Scientist: A phenylalanine on a strand stands out at this site on the YmaF-like protein from Fonticella tunisiensis.

The target sequence is: MICGHTHYYEGITSCEHGHVHGFAGFTSYAPDTPGHVHYIRGVTTYNNGHVHEYCFYTCPAVPLPGGGHTHLIKGKTAYAAGHIHRMKVYSSDEIM

The starting binder, a nanobody, is: DVQLVESGGGLVQPGGSLRLSCAASESLSSIRLLAWYRQGPGEQRELVAVIAKTGITDYADSVKGRFTISRDNAKNMVYLLMSNLRPEDTAVYYCNRRRRDPWGQGTQVTVSS

In silico complex, binder last:
Amino acid sequence: MICGHTHYYEGITSCEHGHVHGFAGFTSYAPDTPGHVHYIRGVTTYNNGHVHEYCFYTCPAVPLPGGGHTHLIKGKTAYAAGHIHRMKVYSSDEIM
Amino acid sequence: DVQLVESGGGLVQPGGSLRLSCAASESLSSIRLLAWYRQGPGEQRELVAVIAKTGITDYADSVKGRFTISRDNAKNMVYLLMSNLRPEDTAVYYCNRRRRDPWGQGTQVTVSS
Repeated sequence: MICGHTHYYEGITSCEHGHVHGFAGFTSYAPDTPGHVHYIRGVTTYNNGHVHEYCFYTCPAVPLPGGGHTHLIKGKTAYAAGHIHRMKVYSSDEIM
Repeated sequence: DVQLVESGGGLVQPGGSLRLSCAASESLSSIRLLAWYRQGPGEQRELVAVIAKTGITDYADSVKGRFTISRDNAKNMVYLLMSNLRPEDTAVYYCNRRRRDPWGQGTQVTVSS
């Protein structure tokens, strides 16, 4: 049995060296405790001959109007092909 | 109002397979997330599998490797292919967009020798 909840996220990276990458996934599962975070781990879409891996924690939960919560996902991809990209999106509300 | 109708349940022996169907009253392209849940006797409803509009999926650990969620936008259907079924998979299975939405009737899956 999975304890806790997850969130869906998707987005486009910052433009670096003339290109971007897409990303999408589900966060780790976490209990809905005050100040909780999730981690994300994945690989961007292939573009410009390469991909970037990423692995980092979300910001803490932010309440949504009407109930539930979201998380800001803000971080950097791993270094690949001589550079990194930045990621900045809000997740879906909780999936449990 | 999106209506979701579950079907495909039944009685199977352990190790067997079933494919559940979730028919949507609206285009799947307008539905960001759709999930299968299940509720066994005397248990709380639990998430089984989820699929995003993008095709990205996630699964409960208890079913990972045995169940596959998929979507067919042309038919407005989401499926749950269940393989290597075990008695503990016995439950009423529901599909829903979000846990807060109204639940349908579900479809009963019974795994018994």

Numbering runs sequentially along each chain, not by an antibody scheme. How do they meet?

Colleague: That phenylalanine, target Phe26, touches binder Leu33, Val50, Ile56 and Asp58. CDR1 and CDR2 also meet target Tyr8, while CDR3 lies against the target's tail, Asp93 to Met96. Nothing here is measured: all structures and outcomes are computed predictions.

Scientist: Does leucine in place of Arg32, in CDR1, make the binder better or worse?

Colleague: Better, by prediction, so this becomes the parent sequence on which the next replacement is made. Arginine only grazes target Tyr8, Glu10 and Ser92, whereas leucine rests against Tyr8. A nonpolar side chain probably suits that ring.

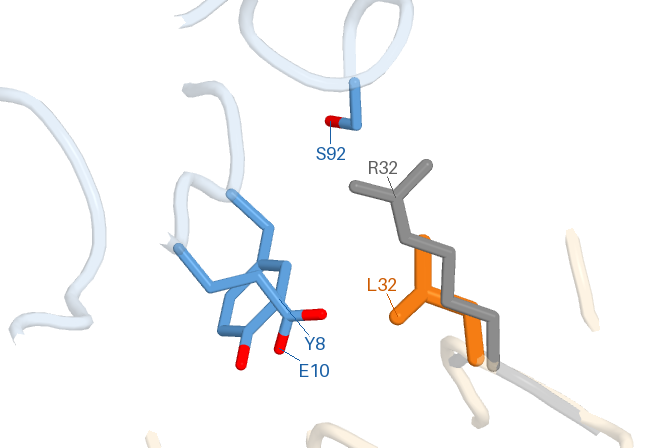
Leucine (orange) in place of binder Arg32 (gray), with target Tyr8, Glu10 and Ser92 in blue. Throughout, dashed lines are the polar contacts of just the one model drawn; the description keeps to bonds found in a majority of the models.

Scientist: Is the variant with alanine in place of Asp58, in CDR2, predicted to be better?

Colleague: No, predicted worse, so aspartate stays. Alanine still touches target Phe26 but loses the hydrogen bond to target Tyr29, apparently offering nothing in return.

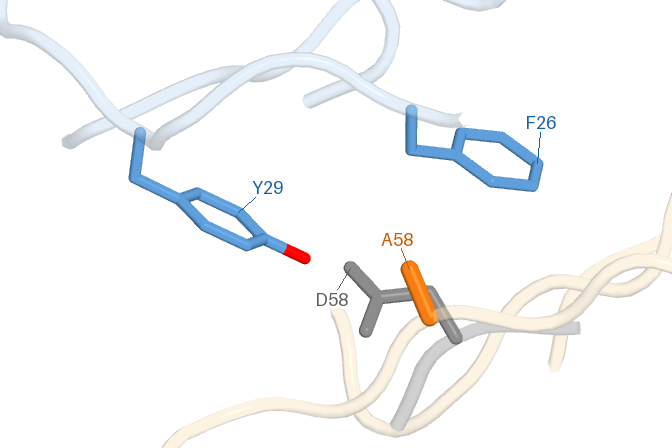
Alanine in place of binder Asp58, with target Phe26 and Tyr29.

Scientist: Is it true that threonine in place of Arg99, in CDR3, weakens binding?

Colleague: No, predicted binding is comparable, and the parent sequence stands. Both residues lie against target Met96, suggesting that this contact needs no positive charge.

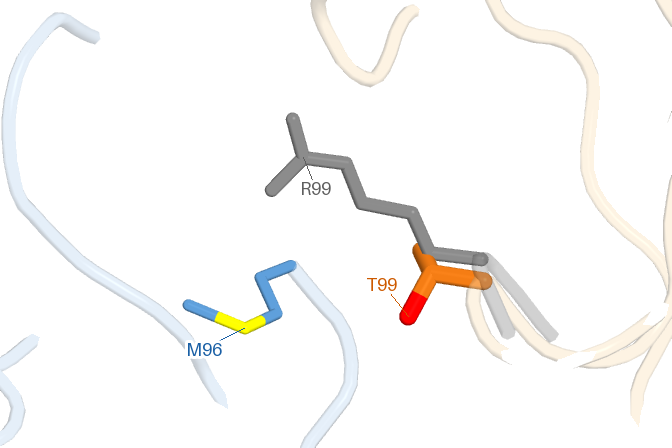
Threonine in place of binder Arg99, with target Met96.

Scientist: Does leucine in place of Asp58 improve or worsen the binder?

Colleague: It is predicted to improve it greatly, and joins the parent sequence. Leucine keeps the contact with target Phe26 and gives up the hydrogen bond to target Tyr29. Elsewhere, binder Arg100 gains target Gly67, while binder Leu33 and Ile56 lose target Phe26 and Gly25, respectively. Leucine is probably easier than a charged group to bury beside an aromatic ring.

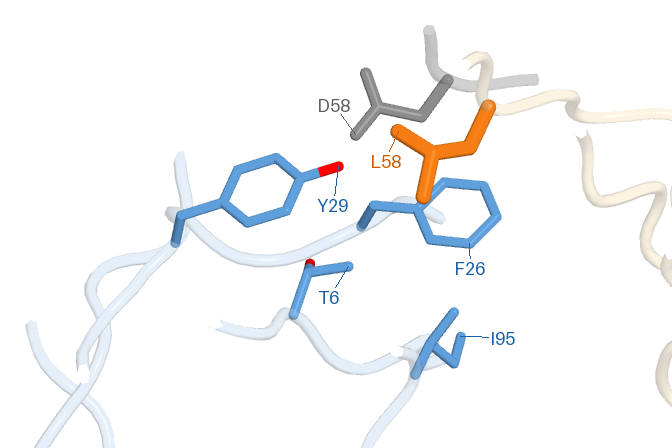
Leucine in place of binder Asp58, with target Thr6, Phe26, Tyr29 and Ile95.

Scientist: Is aspartate in place of Leu33, in CDR1, predicted to give a better binder?

Colleague: No, a far worse one, so leucine stays. Leucine sits against target Tyr8 and Ile95, while the variant cannot be placed reliably. Its contacts are unknown, but a charge is probably unwelcome between such nonpolar neighbors.

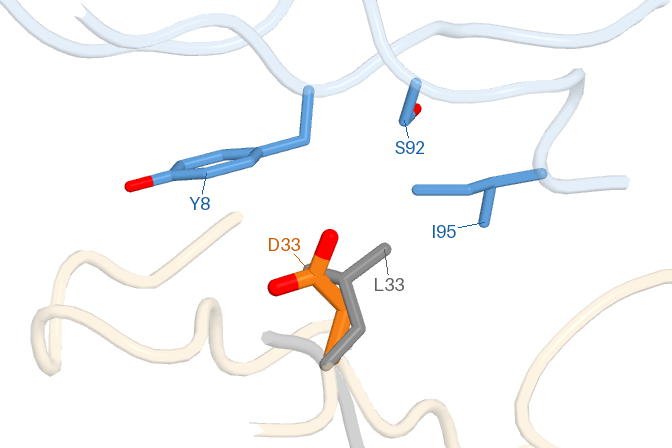
Aspartate in place of binder Leu33, with target Tyr8, Ser92 and Ile95.

Scientist: Does the variant with arginine in place of binder Leu58 bind more poorly than the parent sequence?

Colleague: Yes, far more poorly by prediction, and it is dropped. Arginine keeps target Phe26 and adds contact with Tyr29, plus hydrogen bonds to the target's Thr6 and Thr27 backbone. These apparently cannot pay for accommodating a long, charged side chain.

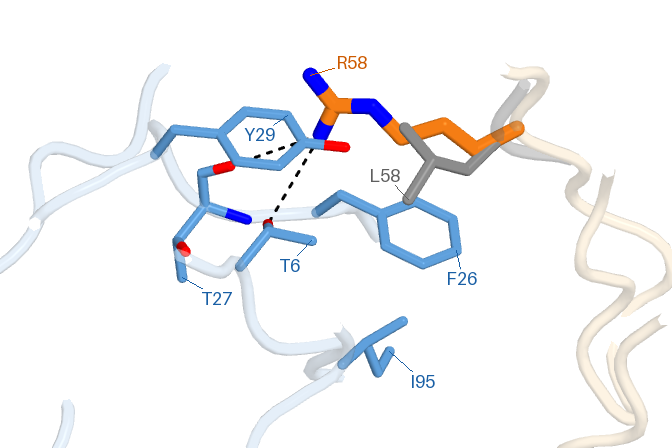
Arginine in place of binder Leu58, with target Thr6, Phe26, Thr27 and Tyr29.

Scientist: Is the binder better or worse with tryptophan in place of Arg99?

Colleague: Neither; it is predicted comparable, and arginine stays. The large ring meets target Met96 as arginine does, without finding another partner.

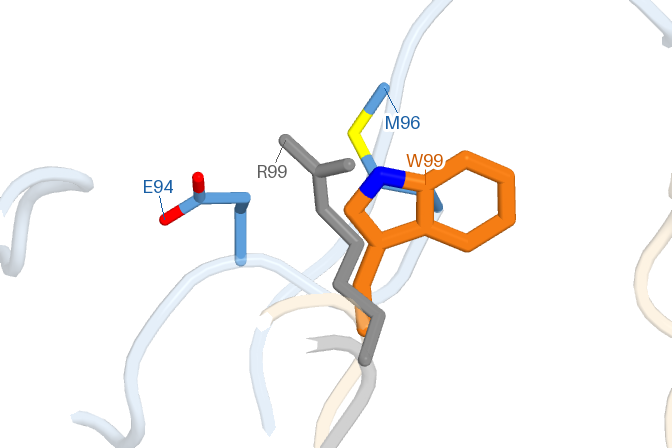
Tryptophan in place of binder Arg99, with target Glu94 and Met96.

Scientist: Is the variant with histidine in place of Leu33 expected to be the better binder?

Colleague: No, predicted worse, so it is set aside. Histidine retains target Tyr8 and Ile95, and binder Ile56 gains target Tyr8 and Gly25. The more polar ring may match this patch less well than leucine does.

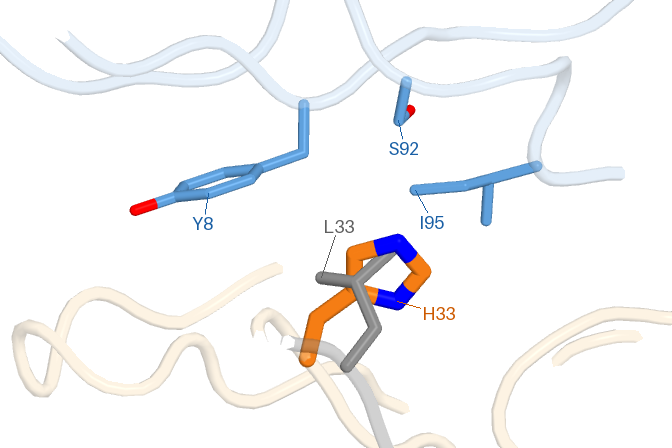
Histidine in place of binder Leu33, with target Tyr8, Ser92 and Ile95.

Scientist: Would glutamate in place of binder Leu32 weaken binding?

Colleague: Yes, predicted binding is weaker, and leucine remains. Glutamate still touches target Tyr8 but brings its negative charge near target Glu10, which probably repels it.

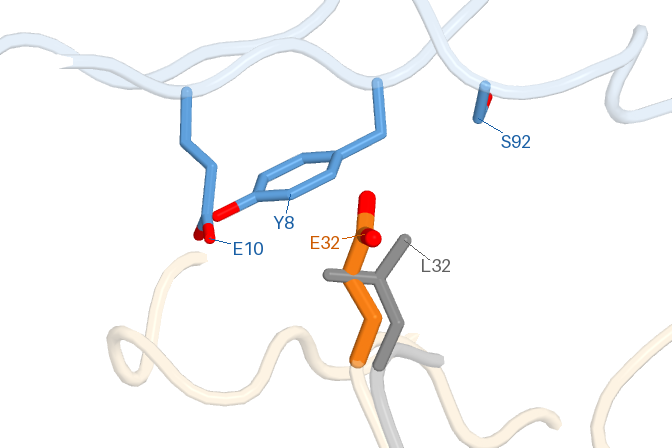
Glutamate in place of binder Leu32, with target Tyr8, Glu10 and Ser92.

Scientist: Does tyrosine in place of Leu58 make a better or a worse binder?

Colleague: A far worse one by prediction, so the parent sequence holds. Tyrosine reaches target Thr6 and Tyr29 as well as Phe26. Binder Leu33 regains target Phe26 and binder Ile56 regains target Gly25, while binder Arg100 loses target Gly67. The bulky ring may change how the nanobody sits.

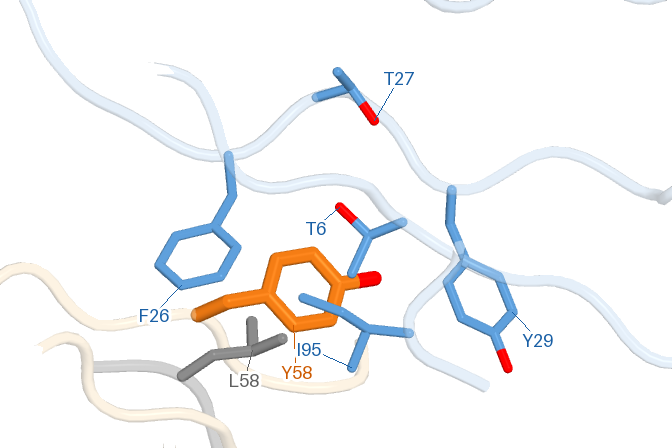
Tyrosine in place of binder Leu58, with target Thr6, Phe26, Thr27 and Tyr29.

Scientist: Is valine in place of binder Leu58 predicted to do better?

Colleague: No, far worse, and it is not kept. Valine also touches target Phe26, and binder Leu33 regains that ring, so the contacts do not explain the drop. Perhaps valine's shorter, differently branched shape fits less well.

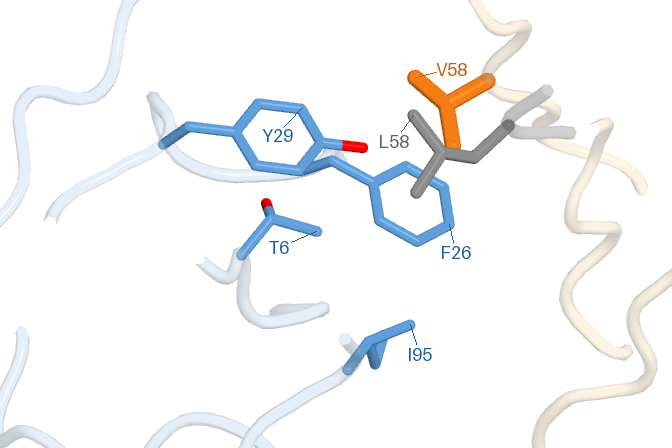
Valine in place of binder Leu58, with target Thr6, Phe26, Tyr29 and Ile95.

Scientist: Is binding poorer with arginine in place of Lys53, in CDR2?

Colleague: No, it is predicted stronger, and this variant becomes the parent sequence. Lysine scarcely reaches target Glu10, whereas arginine forms a salt bridge with it, and binder Leu32 now touches it too. Arginine's longer reach and broad charged tip probably make the pairing easier.

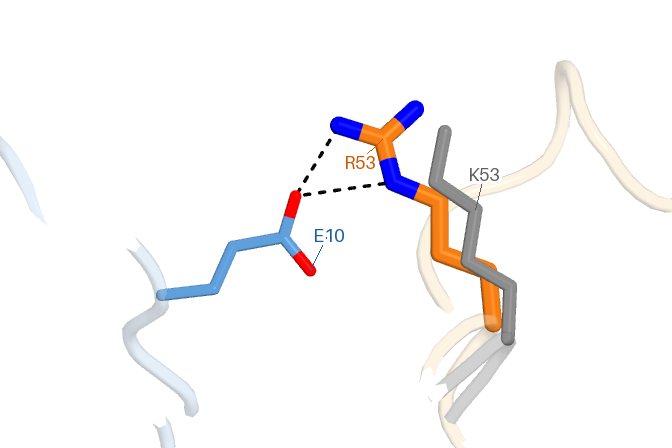
Arginine in place of binder Lys53, with target Glu10.

Scientist: Does serine in place of Thr54, in CDR2, help or hurt?

Colleague: Neither; predicted binding is comparable, and threonine stays. Serine keeps the hydrogen bond to target Tyr8 but loses contact with target Ala24, while binder Arg53 adds packing against target Glu10. Threonine's methyl group seems dispensable.

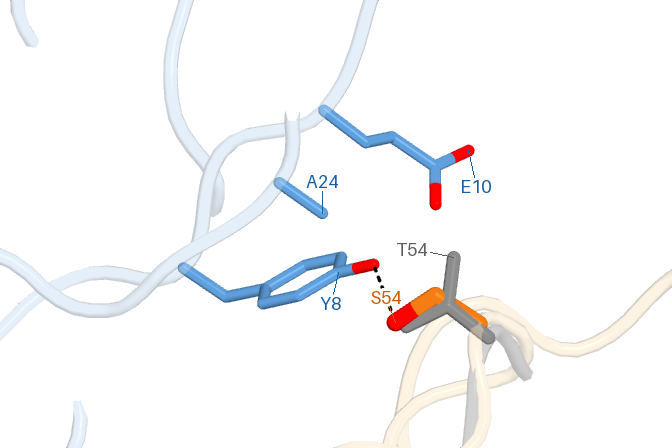
Serine in place of binder Thr54, with target Tyr8, Glu10 and Ala24.

Scientist: With Arg53 now in the binder, is tyrosine in place of Leu58 predicted to be better?

Colleague: No, again far worse, so leucine stays. Tyrosine contacts target Tyr29 besides Phe26, and binder Leu32 loses target Glu10. The new salt bridge does not appear to make the ring any more acceptable.

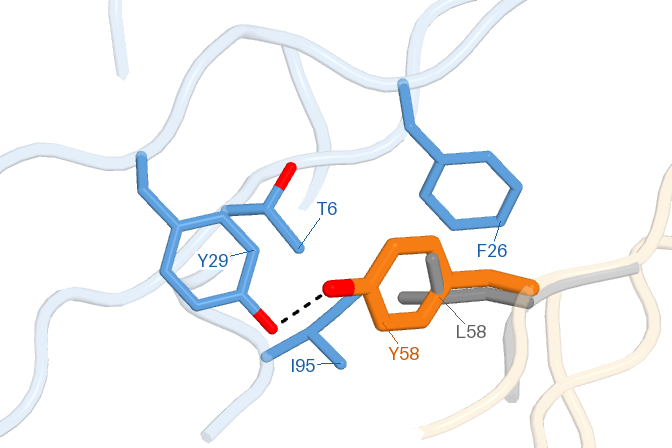
Tyrosine in place of binder Leu58, with target Thr6, Phe26, Tyr29 and Ile95.

Scientist: Is it true that alanine in place of binder Leu33 gives poorer binding?

Colleague: Yes, far poorer by prediction, and it is discarded. Alanine loses target Tyr8 and only brushes Ile95. Binder Tyr37 and Val50 pick up target Met96 and Ile95, respectively, and binder Arg98 forms a salt bridge with target Asp93. However, binder Leu32 leaves target Glu10, and binder Arg100 loses its salt bridge with target Glu94. The interface seems to shift around a gap that alanine cannot fill.

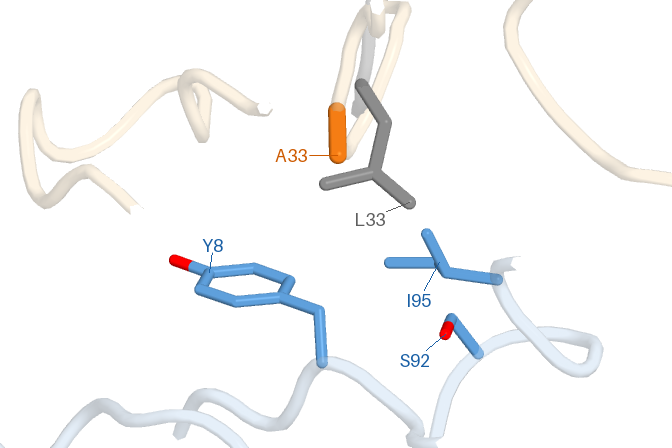
Alanine in place of binder Leu33, with target Tyr8, Ser92 and Ile95.

Scientist: Is the binder better or worse with phenylalanine in place of Leu58?

Colleague: Predicted far worse, leaving the parent sequence unchanged. The ring adds target Thr6 and Tyr29 to the Phe26 contact. Since it lacks tyrosine's hydroxyl, the trouble with both is probably size or shape.

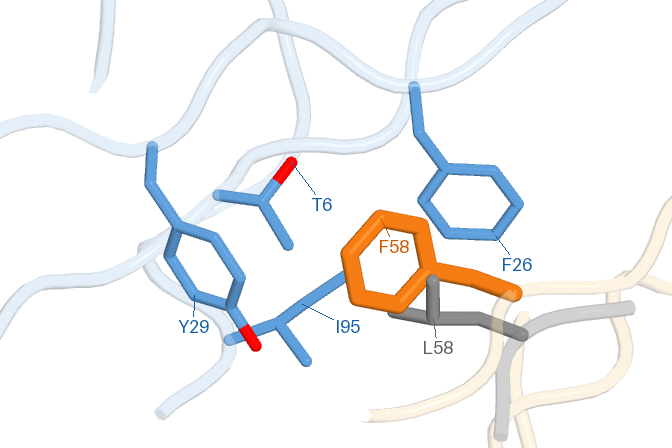
Phenylalanine in place of binder Leu58, with target Thr6, Phe26, Tyr29 and Ile95.

Scientist: Is the variant with serine in place of Leu58 predicted to be the better binder?

Colleague: No, predicted far worse, and leucine is retained. Serine still touches target Phe26, but a small polar group presumably covers the ring poorly.

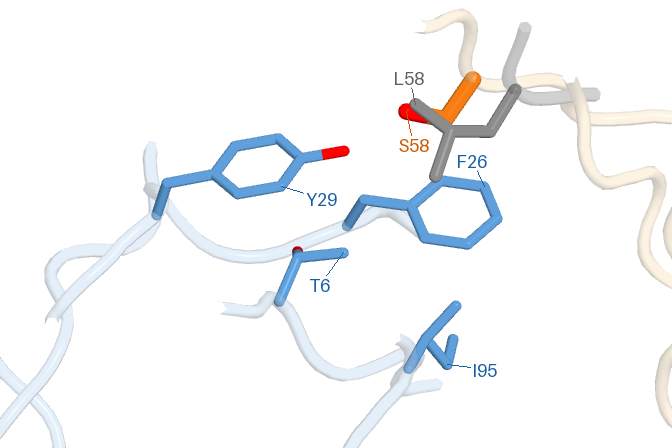
Serine in place of binder Leu58, with target Thr6, Phe26, Tyr29 and Ile95.

Scientist: Does glutamate in place of binder Arg53 weaken binding?

Colleague: Yes, greatly in the prediction, so arginine stays. Glutamate lies against target Glu10, turning a salt bridge into a likely repulsion. Elsewhere, binder Arg99 gains a salt bridge with target Glu94, and binder Arg98 loses contact with target Asp93.

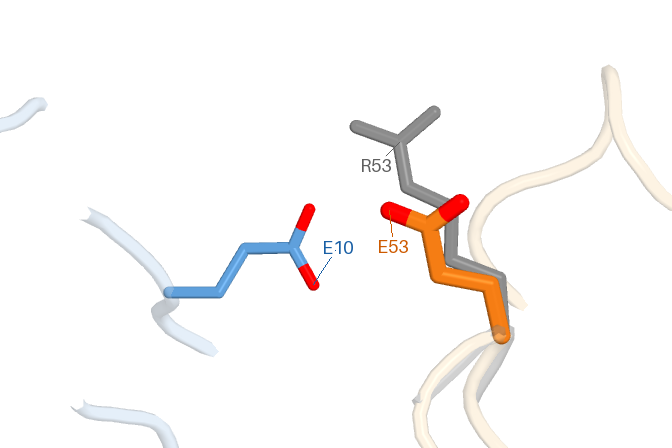
Glutamate in place of binder Arg53, with target Glu10.

Scientist: Does aspartate in place of Arg99 make the binder better or worse?

Colleague: Worse, by prediction, and it is not carried forward. Aspartate loses target Met96 and finds no lasting partner. Binder Arg98 gains a salt bridge with target Asp93, but binder Leu32 and Arg100 lose target Glu10 and Gly67, respectively. A short acid probably suits neither methionine nor the acidic tail beside it.

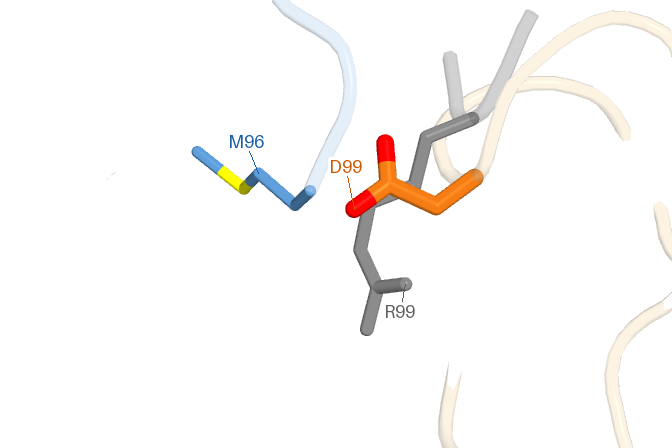
Aspartate in place of binder Arg99, with target Met96.

Scientist: Which sequence is best overall?

Colleague: The binder with leucine in place of Arg32, arginine in place of Lys53 and leucine in place of Asp58. It is predicted to be far better than the start, with a confidently modelled interface.

Its sequence is: DVQLVESGGGLVQPGGSLRLSCAASESLSSILLLAWYRQGPGEQRELVAVIARTGITLYADSVKGRFTISRDNAKNMVYLLMSNLRPEDTAVYYCNRRRRDPWGQGTQVTVSS

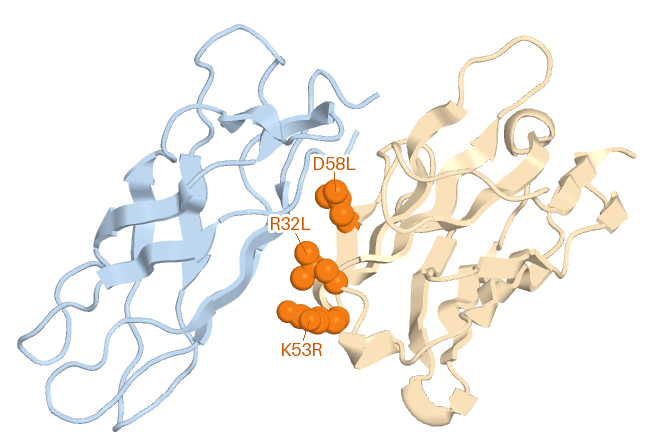
The final complex, with the target pale blue, the binder pale orange and the side chains that differ from the start as orange spheres.

Scientist: What does this target want from a binder?

Colleague: The predictions favor three binder leucines: Leu32 against target Tyr8, Leu33 against target Tyr8 and Ile95, and Leu58 against target Phe26. Fit appears to matter more than extra contacts, since aromatic rings, arginine, valine and serine all fall far short at binder position 58, and alanine, histidine and aspartate all lose ground at 33.

They also favor binder Arg53 paired with target Glu10. Binder position 54 accepts threonine or serine, both hydrogen bonding to target Tyr8, and position 99 accepts quite different side chains that reach target Met96. Binder Leu47, Val50, Ala52, Ile56, Arg98 and Arg100 complete the interface, though no variant tests them. The predictions argue against acidic residues at binder positions 32, 53 and 99, which sit near the target's own negative charges.